The target is UPF0235 protein GCM10007047_12770 from Cerasicoccus arenae.

Target sequence: MALMIRIFASPKASRTEIAGWQEDTLKVRIAAPPVDGQANTELVKFLAKHLGLPKRAVTIVSGEGGRRKVIAVEEMSTTELMAKLPPR

Starting nanobody, numbered sequentially along the chain: QVQLVETGGGLVQAGGSLRLSCVASGGTFSIYAMGWFRQAPGKERDFVAGIEWDDGSTYYQDSVKGRFTISRDNAKNTVYLQMNSLKPEDTAVYYCKAAVRLDPDDDDLENVWGRGTLVTVSS

Predicted starting complex, target first:
């Protein structure tokens, strides 16, 4: 069963990093130009590595063309996911 | 093929301590992260603690914070779980997991699981 995370992606950052939560949305800075394919590729790569997952376990399911996205995370429980994300 | 072997499980009284070890070996690989999971009878396997291999960042399930400590020895491809102040509810089979890179030219990861080691905490 996949877990869903709402993401607000901010491109053109100096490094890719999690910037915390705003309500139920995880803010992520992206070290890639705001060209849709490049920023999305960087976001998926970063989250998979941050969570210690294969890339297949992290997919953008909504908002590919926008800053507000929904990411599905598989192969991970809620307990592990919340432990690896910043506190709310 | 990468294999993980857990050791250190056993029977211990409540309030006691145990130290689990897990060694990764076999084939060509590099470790990205390792962690511990546990499965109590009739329950799903659940996360206990994890450690990133490069910078040593650690993560814990809330119920074990302050009692359990994860650590690693990079040279030995070994992760440890020091379990203190054990409670009967910690009784479970403890599984080691590793996120590994099998190809240095590929930045993708693969999950490998150990066979588990039983920890029984008596009251």
């Amino acid at each position: 069963m996949a877990l869903m995370i709402r993401i607000f992606a901010s491109p053109k950052a100096s490094r890719t990093e999690i910037a915390g939560w705003q309500e139920d949305t995880l803010k992520v800075r992206i070290a890639a130009p705001p060209v849709d394919g490049q920023a999305n590729t960087e976001l998926v790569k970063f989250l998979a590595k941050h969570l210690g997952l294969p890339k297949r376990a992290v997919t953008i399911v909504s908002g590919e063309g926008g800053r507000r996205k929904v990411i599905a995370v598989e192969e991970m429980s809620t307990t592990e996911l919340m432990a690896k994300l910043p506190p709310r | 093929q990468v294999q993980l072997v857990e050791t250190g499980g056993g029977l211990v009284q409540a309030g006691g301590s145990l130290r689990l070890s897990c060694v990764a070996s076999g084939g060509t690989f590099s470790i990205y992260a390792m962690g511990w999971f546990r499965q109590a009878p009739g329950k799903e396997r659940d996360f206990v603690a994890g450690i990133e291999w490069d910078d040593g960042s650690t993560y814990y399930q809330d119920s074990v914070k302050g009692r359990f400590t994860i650590s690693r020895d990079n040279a030995k491809n070994t992760v440890y779980l020091q379990m203190n102040s054990l409670k009967p509810e910690d009784t479970a089979v403890y599984y080691c997991k590793a996120a590994v890179r099998l190809d240095p030219d590929d930045d993708d990861l693969e999950n490998v699981w150990g066979r588990g080691t039983l920890v029984t905490v008596s009251s």

Every structure and outcome here is a computed prediction, and none has been confirmed by experiment.

How would you describe the impact of A33E/D54N on predicted binding?

Result: Positive. In the binder's CDR1, A33 has no lasting contact, whereas E33 forms a salt bridge with target K84, despite lying near the like-charged target E80. Binder position 54, in CDR2, makes no steady contact before or after, and binder D107 gains a salt bridge to target K49. The K84 pairing is a plausible cause, though the substitutions arrive together. This design becomes the baseline.

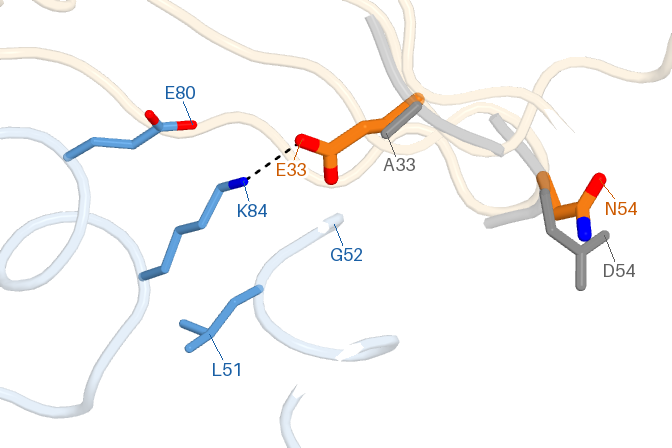
A33E/D54N beside target E80 and K84, with old side chains in gray, new ones in orange and target residues in blue. These views use one predicted model apiece and draw its polar contacts as dashes; the text follows the consensus of the predictions, so the two can differ.

Which direction does the predicted affinity move with Y32D/L109I?

Result: Sharply downward. Y32 in CDR1 hydrogen-bonds to the backbone of target K49 and rests against K49 and G52; D32 trades all this for a salt bridge to K49. In CDR3, I109 keeps the leucine's contact with target G52 and L53 but loses K49. Binder D107 and E110 also lose their bridges to target K49 and R56, respectively. The new charge pair apparently cannot repay these losses, and the baseline stays.

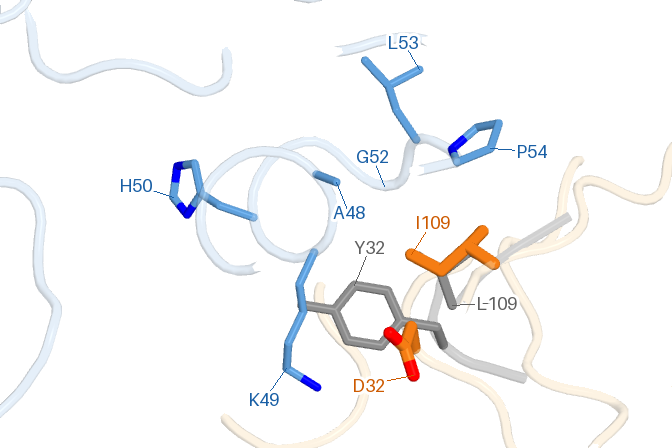
Y32D/L109I with target K49, G52 and L53.

With D108G/E110Q, would the binder be expected to hold the target more firmly?

Result: No, far less firmly. In the baseline's CDR3, D108 lies against target K55 and hydrogen-bonds to its backbone, while E110 pairs with target R56. The variant has no reliable modelled pose. Removing acids that face a basic patch is a likely cause, but the blame cannot be divided between them.

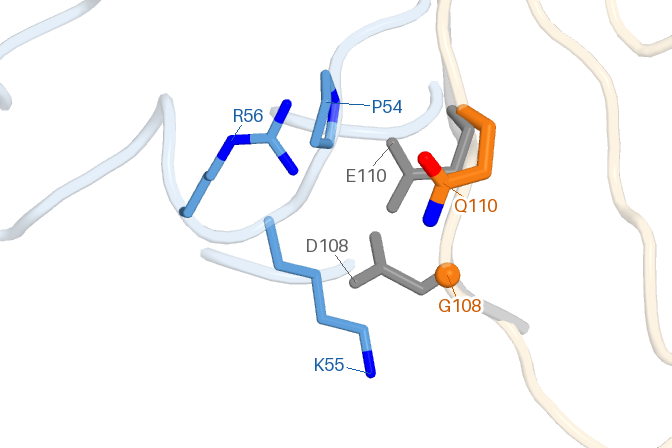
D108G/E110Q laid onto the baseline pose, near target K55 and R56.

Suppose you are deciding whether to order D107I. Is it predicted to bind better or worse than the baseline?

Result: Much worse. D107 in CDR3 forms salt bridges with target K45 and K49, and with isoleucine there the binder cannot be placed with confidence. A hydrocarbon side chain has no charge to offer these lysines, which suggests the aspartate helps anchor the loop.

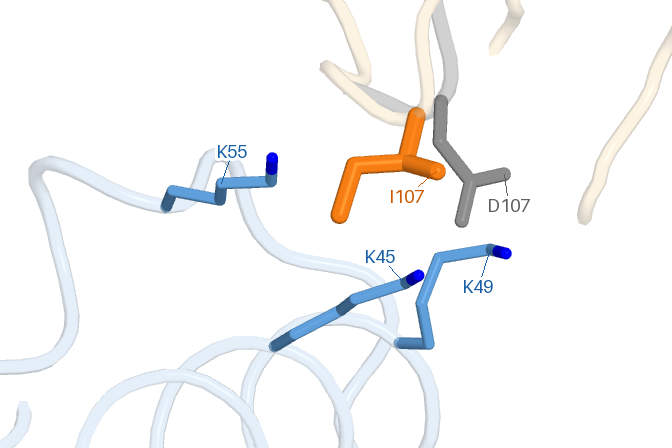
D107I laid onto the baseline pose, near target K45, K49 and K55.

What's the predicted verdict on E110Y?

Result: Unfavorable, with weaker binding. The glutamate's salt bridge to target R56 disappears. Tyrosine can in principle stack against arginine, but this one finds no stable contact with the target.

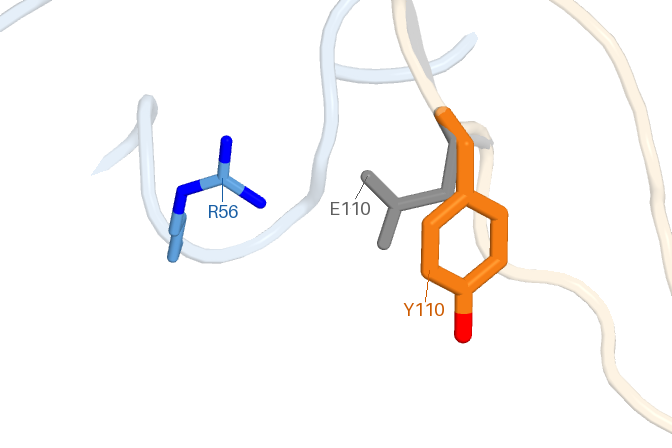
E110Y beside target R56.

What impact is Y32D/R101S expected to have on binding?

Result: Strongly negative, with no dependable pose. R101 in CDR3 sits close to target K49, so serine might relieve a repulsion, but the design also gives up the ring with which Y32 meets target K49 and G52. Both designs containing D32 fare badly, which casts suspicion on it, although neither tests it alone.

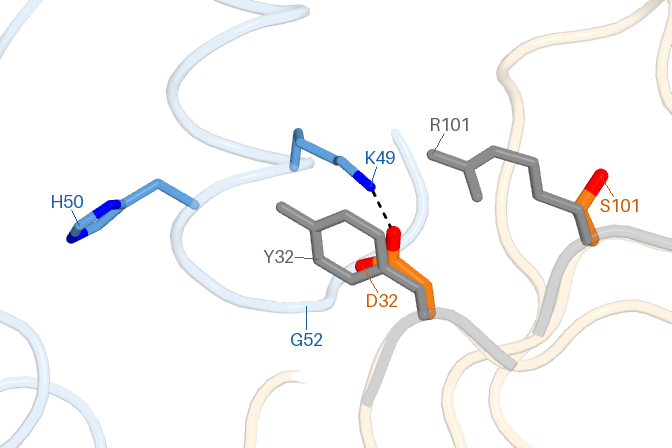
Y32D/R101S with target K49, H50 and G52.

Which way does D107E move the computed affinity?

Result: Downward. Glutamate keeps the salt bridge to target K45 but loses the one to K49. Retaining the charge seems to soften the loss compared with isoleucine, yet the extra methylene probably leaves the carboxylate less well placed between the lysines.

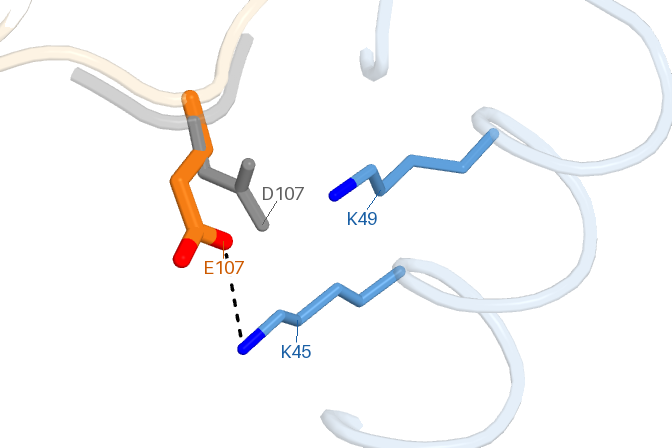
D107E with target K45 and K49.

Would E110M give a firmer hold in the prediction?

Result: No, a looser one. Methionine is long and flexible like glutamate, but uncharged. The bridge to target R56 is lost and no lasting contact replaces it, suggesting that reach alone is of little use here.

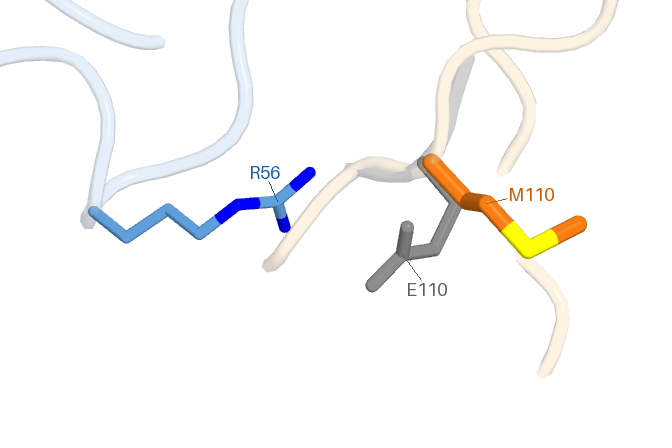
E110M beside target R56.

If you ordered R101E/D107L, should you expect better or worse binding?

Result: Far worse, by prediction. E101 replaces a positive charge near target K49 with a negative one, yet only grazes that lysine. L107 merely brushes target K45, K49 and K55, and the aspartate's salt bridges are gone. Given D107I, position 107 could account for the drop, so the effect of E101 remains open.

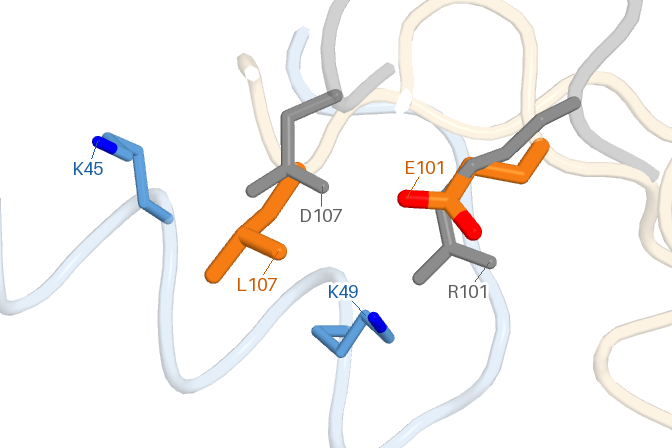
R101E/D107L with target K45 and K49.

What verdict does the prediction give K97R/L109Y?

Result: Unfavorable; binding weakens. At the base of CDR3, R97 preserves the lysine's bridge to target E80 but comes near the positive target K84. Where L109 nestles against target K49, G52 and L53, Y109 only skims K49, L53 and P54. Binder D46 and D108 gain contact with target T79 and P54, respectively, while binder D107 loses its bridge to target K49. The ring may fit poorly, though R97 could share the cost.

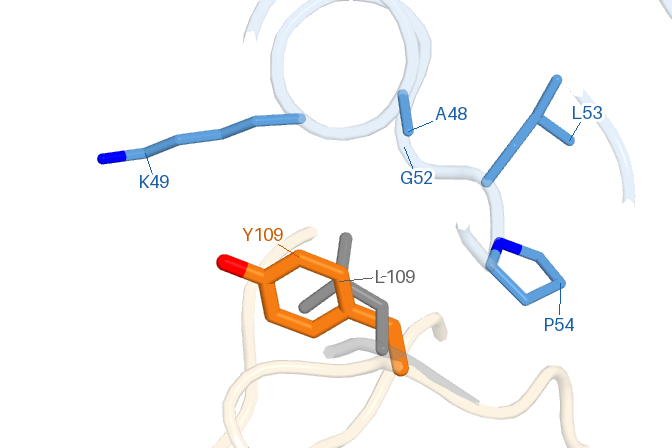
L109Y with target K49, G52, L53 and P54.

How would you describe the modelled impact of Y59E/L109T?

Result: Strongly negative. Y59 in CDR2 lies against target A83 and K84, and L109 covers the patch around target G52 and L53. With both replaced by smaller, more polar residues, no trustworthy pose emerges. Lost nonpolar surface is a reasonable explanation, at either site or both.

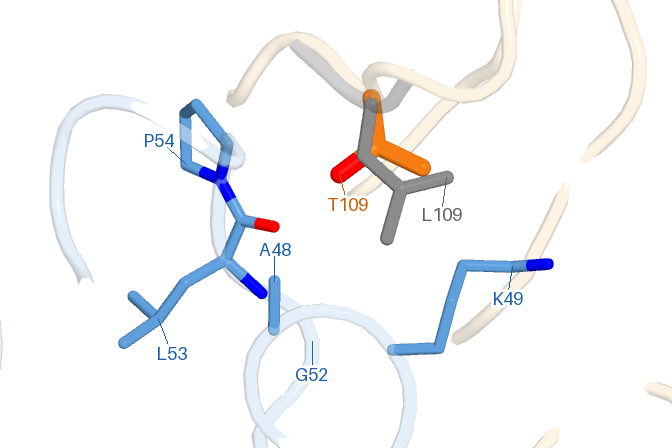
L109T laid onto the baseline pose, near target K49, G52 and L53.

Where does the predicted affinity go with E33N?

Result: Downward. Asparagine is shorter and neutral, and makes only glancing contact with target G52 and K84. Binder D46 gains contact with target T79, but the salt bridge to K84 is lost. This supports the idea that E33's pairing outweighs its closeness to target E80.

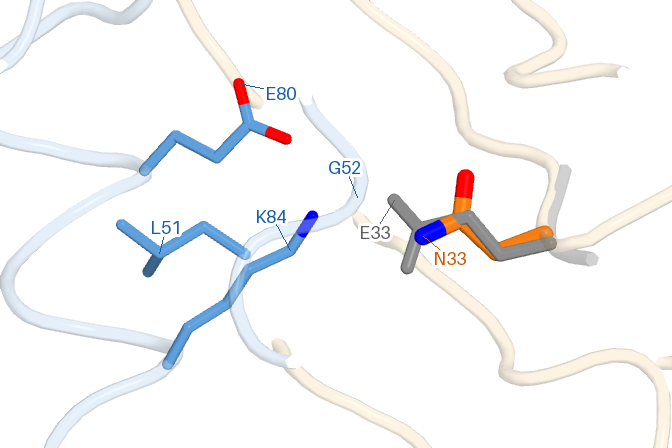
E33N with target G52, E80 and K84.

With D108E, would the modelled binder hold on more firmly?

Result: No, much less firmly. E108 keeps the charge and the hydrogen bond to the backbone of target K55, but no longer lies snugly against that residue. The contacts hardly explain so large a drop; perhaps only the shorter aspartate lets the loop sit close.

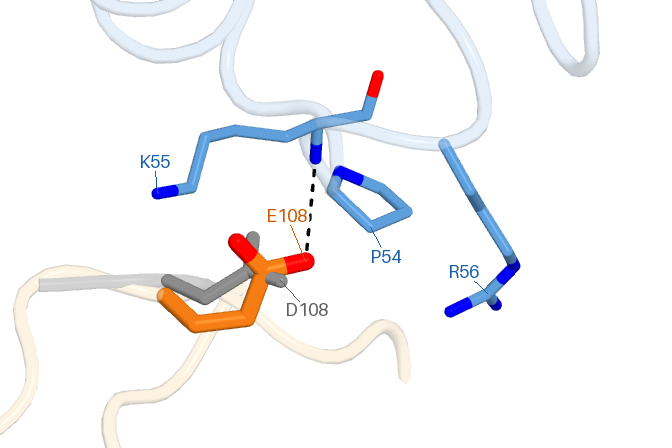
D108E with target P54, K55 and R56.

You are considering an order for D107G/L109N. Is its predicted binding better or worse?

Result: Much worse, and its pose is uncertain. Glycine removes the acid that pairs with target K45 and K49, while asparagine puts a polar amide where leucine meets target G52 and L53. Either could be damaging, and their effects are not separated.

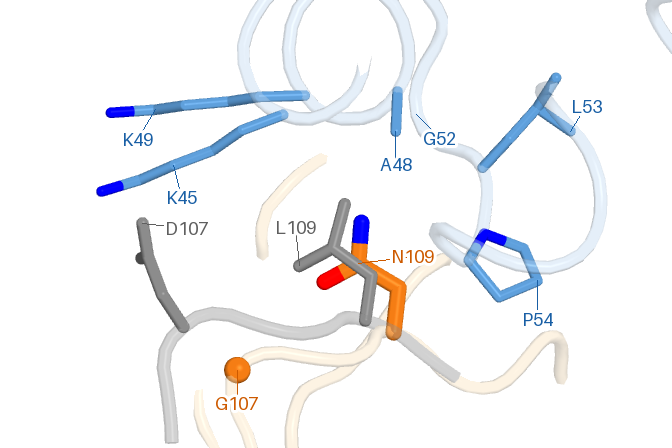
D107G/L109N laid onto the baseline pose, near target K45, K49, G52 and L53.

What's the computed verdict on E110K?

Result: Unfavorable. Lysine cannot pair with the positive target R56 and makes no steady contact. Reversing the charge costs roughly what tyrosine and methionine do, so the missing salt bridge probably matters more than any added repulsion.

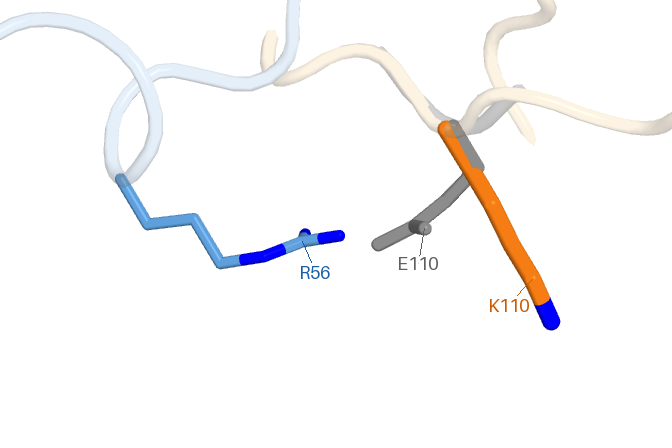
E110K beside target R56.

What is the likely impact of D108Q on predicted binding?

Result: Strongly negative. Glutamine could in principle hydrogen-bond to the backbone of target K55 as aspartate does, but the complex no longer settles into a credible pose. It shares glutamate's extra length and also lacks the charge, so this position appears to need a short acid.

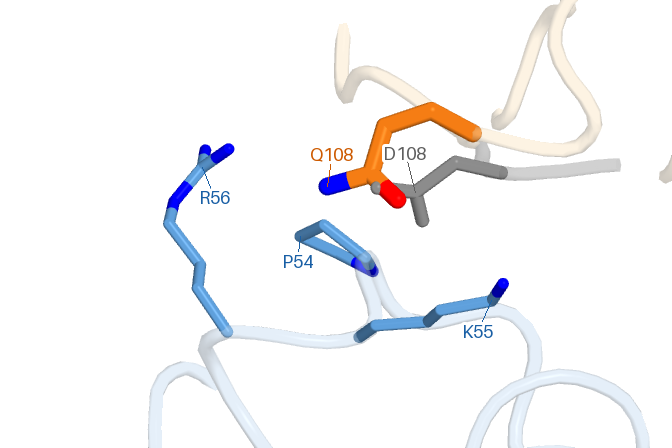
D108Q laid onto the baseline pose, near target P54, K55 and R56.

In which direction does Y32H shift the predicted affinity?

Result: Upward. Histidine keeps the hydrogen bond to the backbone of target K49 and still rests against that residue. It gives up contact with target G52, and binder L109 loses contact with target K49, so the contacts do not explain the gain. The smaller ring may simply fit more comfortably. This design, carrying Y32H/A33E/D54N, becomes the baseline.

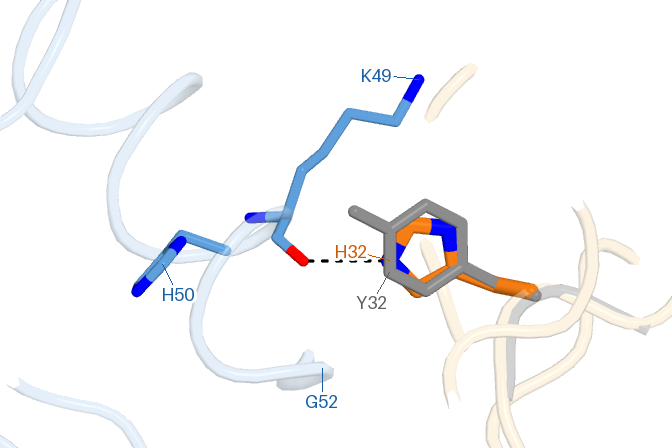
Y32H with target K49, H50 and G52.

Would H32Y/N111Y be expected to tighten the binder's hold?

Result: No, it loosens it greatly. Y32 regains contact with target G52. In CDR3, N111 scarcely reaches the target, whereas Y111 presses against target P54 and E75 and hydrogen-bonds to E75. However, binder K97 loses its bridge to target E80, and binder A99 loses contact with target G52. Undoing Y32H presumably explains part of the drop, and the bulky Y111 may shift the loop at its neighbors' expense. The baseline keeps H32 and N111.

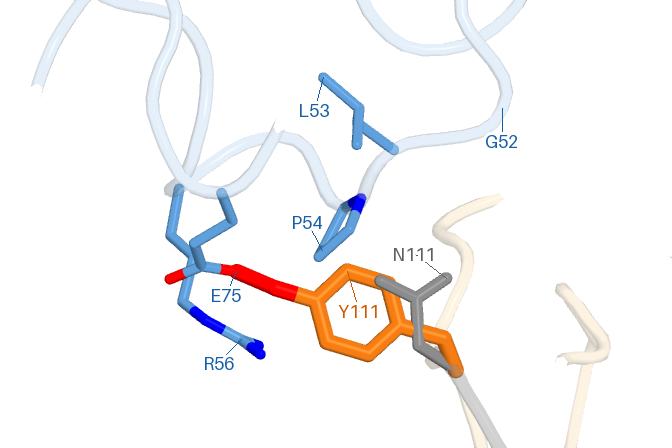
N111Y with target G52, L53, P54 and E75.

Before ordering E52W/N111L, would you expect it to bind better or worse than the baseline?

Result: Better; predicted binding improves. In the binder's CDR2, E52 hardly meets target H50, while W52 spreads across target H50, L51, G52 and K84. L111 settles against target P54 and E75, and binder K97 keeps its bridge to target E80 while drawing near the like-charged K84. Both substitutions plausibly bury surface that was poorly covered, though neither can be credited alone. Both are kept.

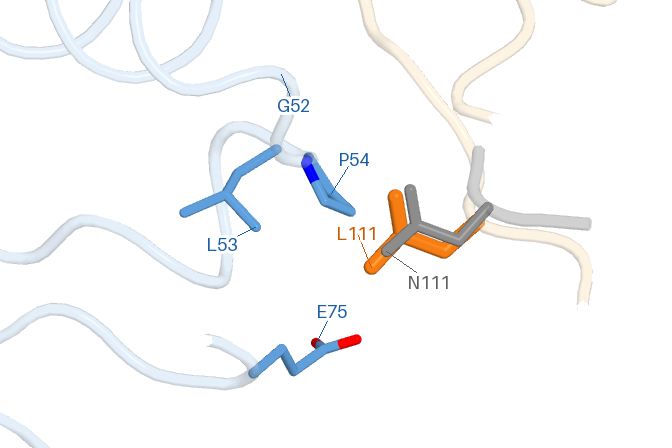
N111L with target G52, L53, P54 and E75.

The best design overall carries Y32H/A33E/E52W/D54N/N111L. It has a confidently modelled interface and is predicted to bind far better than the starting nanobody.

Final sequence: QVQLVETGGGLVQAGGSLRLSCVASGGTFSIHEMGWFRQAPGKERDFVAGIWWNDGSTYYQDSVKGRFTISRDNAKNTVYLQMNSLKPEDTAVYYCKAAVRLDPDDDDLELVWGRGTLVTVSS

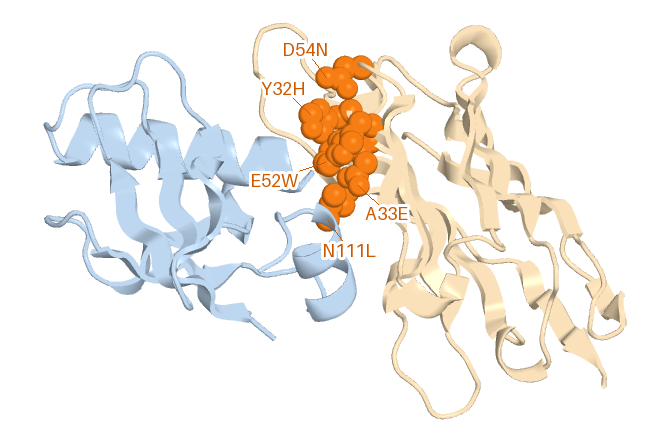
The whole final complex, with the target in pale blue, the binder in pale orange and the side chains that differ from the start as orange spheres.

Against this target, the predictions favor acids placed precisely opposite its basic residues. Binder D107 pairs with target K45 and, depending on the design, K49 or K55. Binder D108 holds the backbone of target K55, E110 pairs with target R56, and E33 with target K84. Length seems to matter as well as charge, since aspartate outperforms glutamate at both 107 and 108.

Between these charges, the predictions favor rings and nonpolar side chains: histidine at binder position 32 against target K49, leucine at 109 over target G52 and L53, and, as a pair, tryptophan at 52 over target H50 to G52 with leucine at 111 against target P54 and E75. Binder F37, D46, F47, Y59, Q61 and K97 meet the target's S77 to K84 stretch, though none is varied alone.

The predictions argue against removing or lengthening the contacting CDR3 acids and against neutralizing E33. Aspartate at 32, replacements for L109 and tyrosine at 111 also look risky, although each appears only alongside another substitution.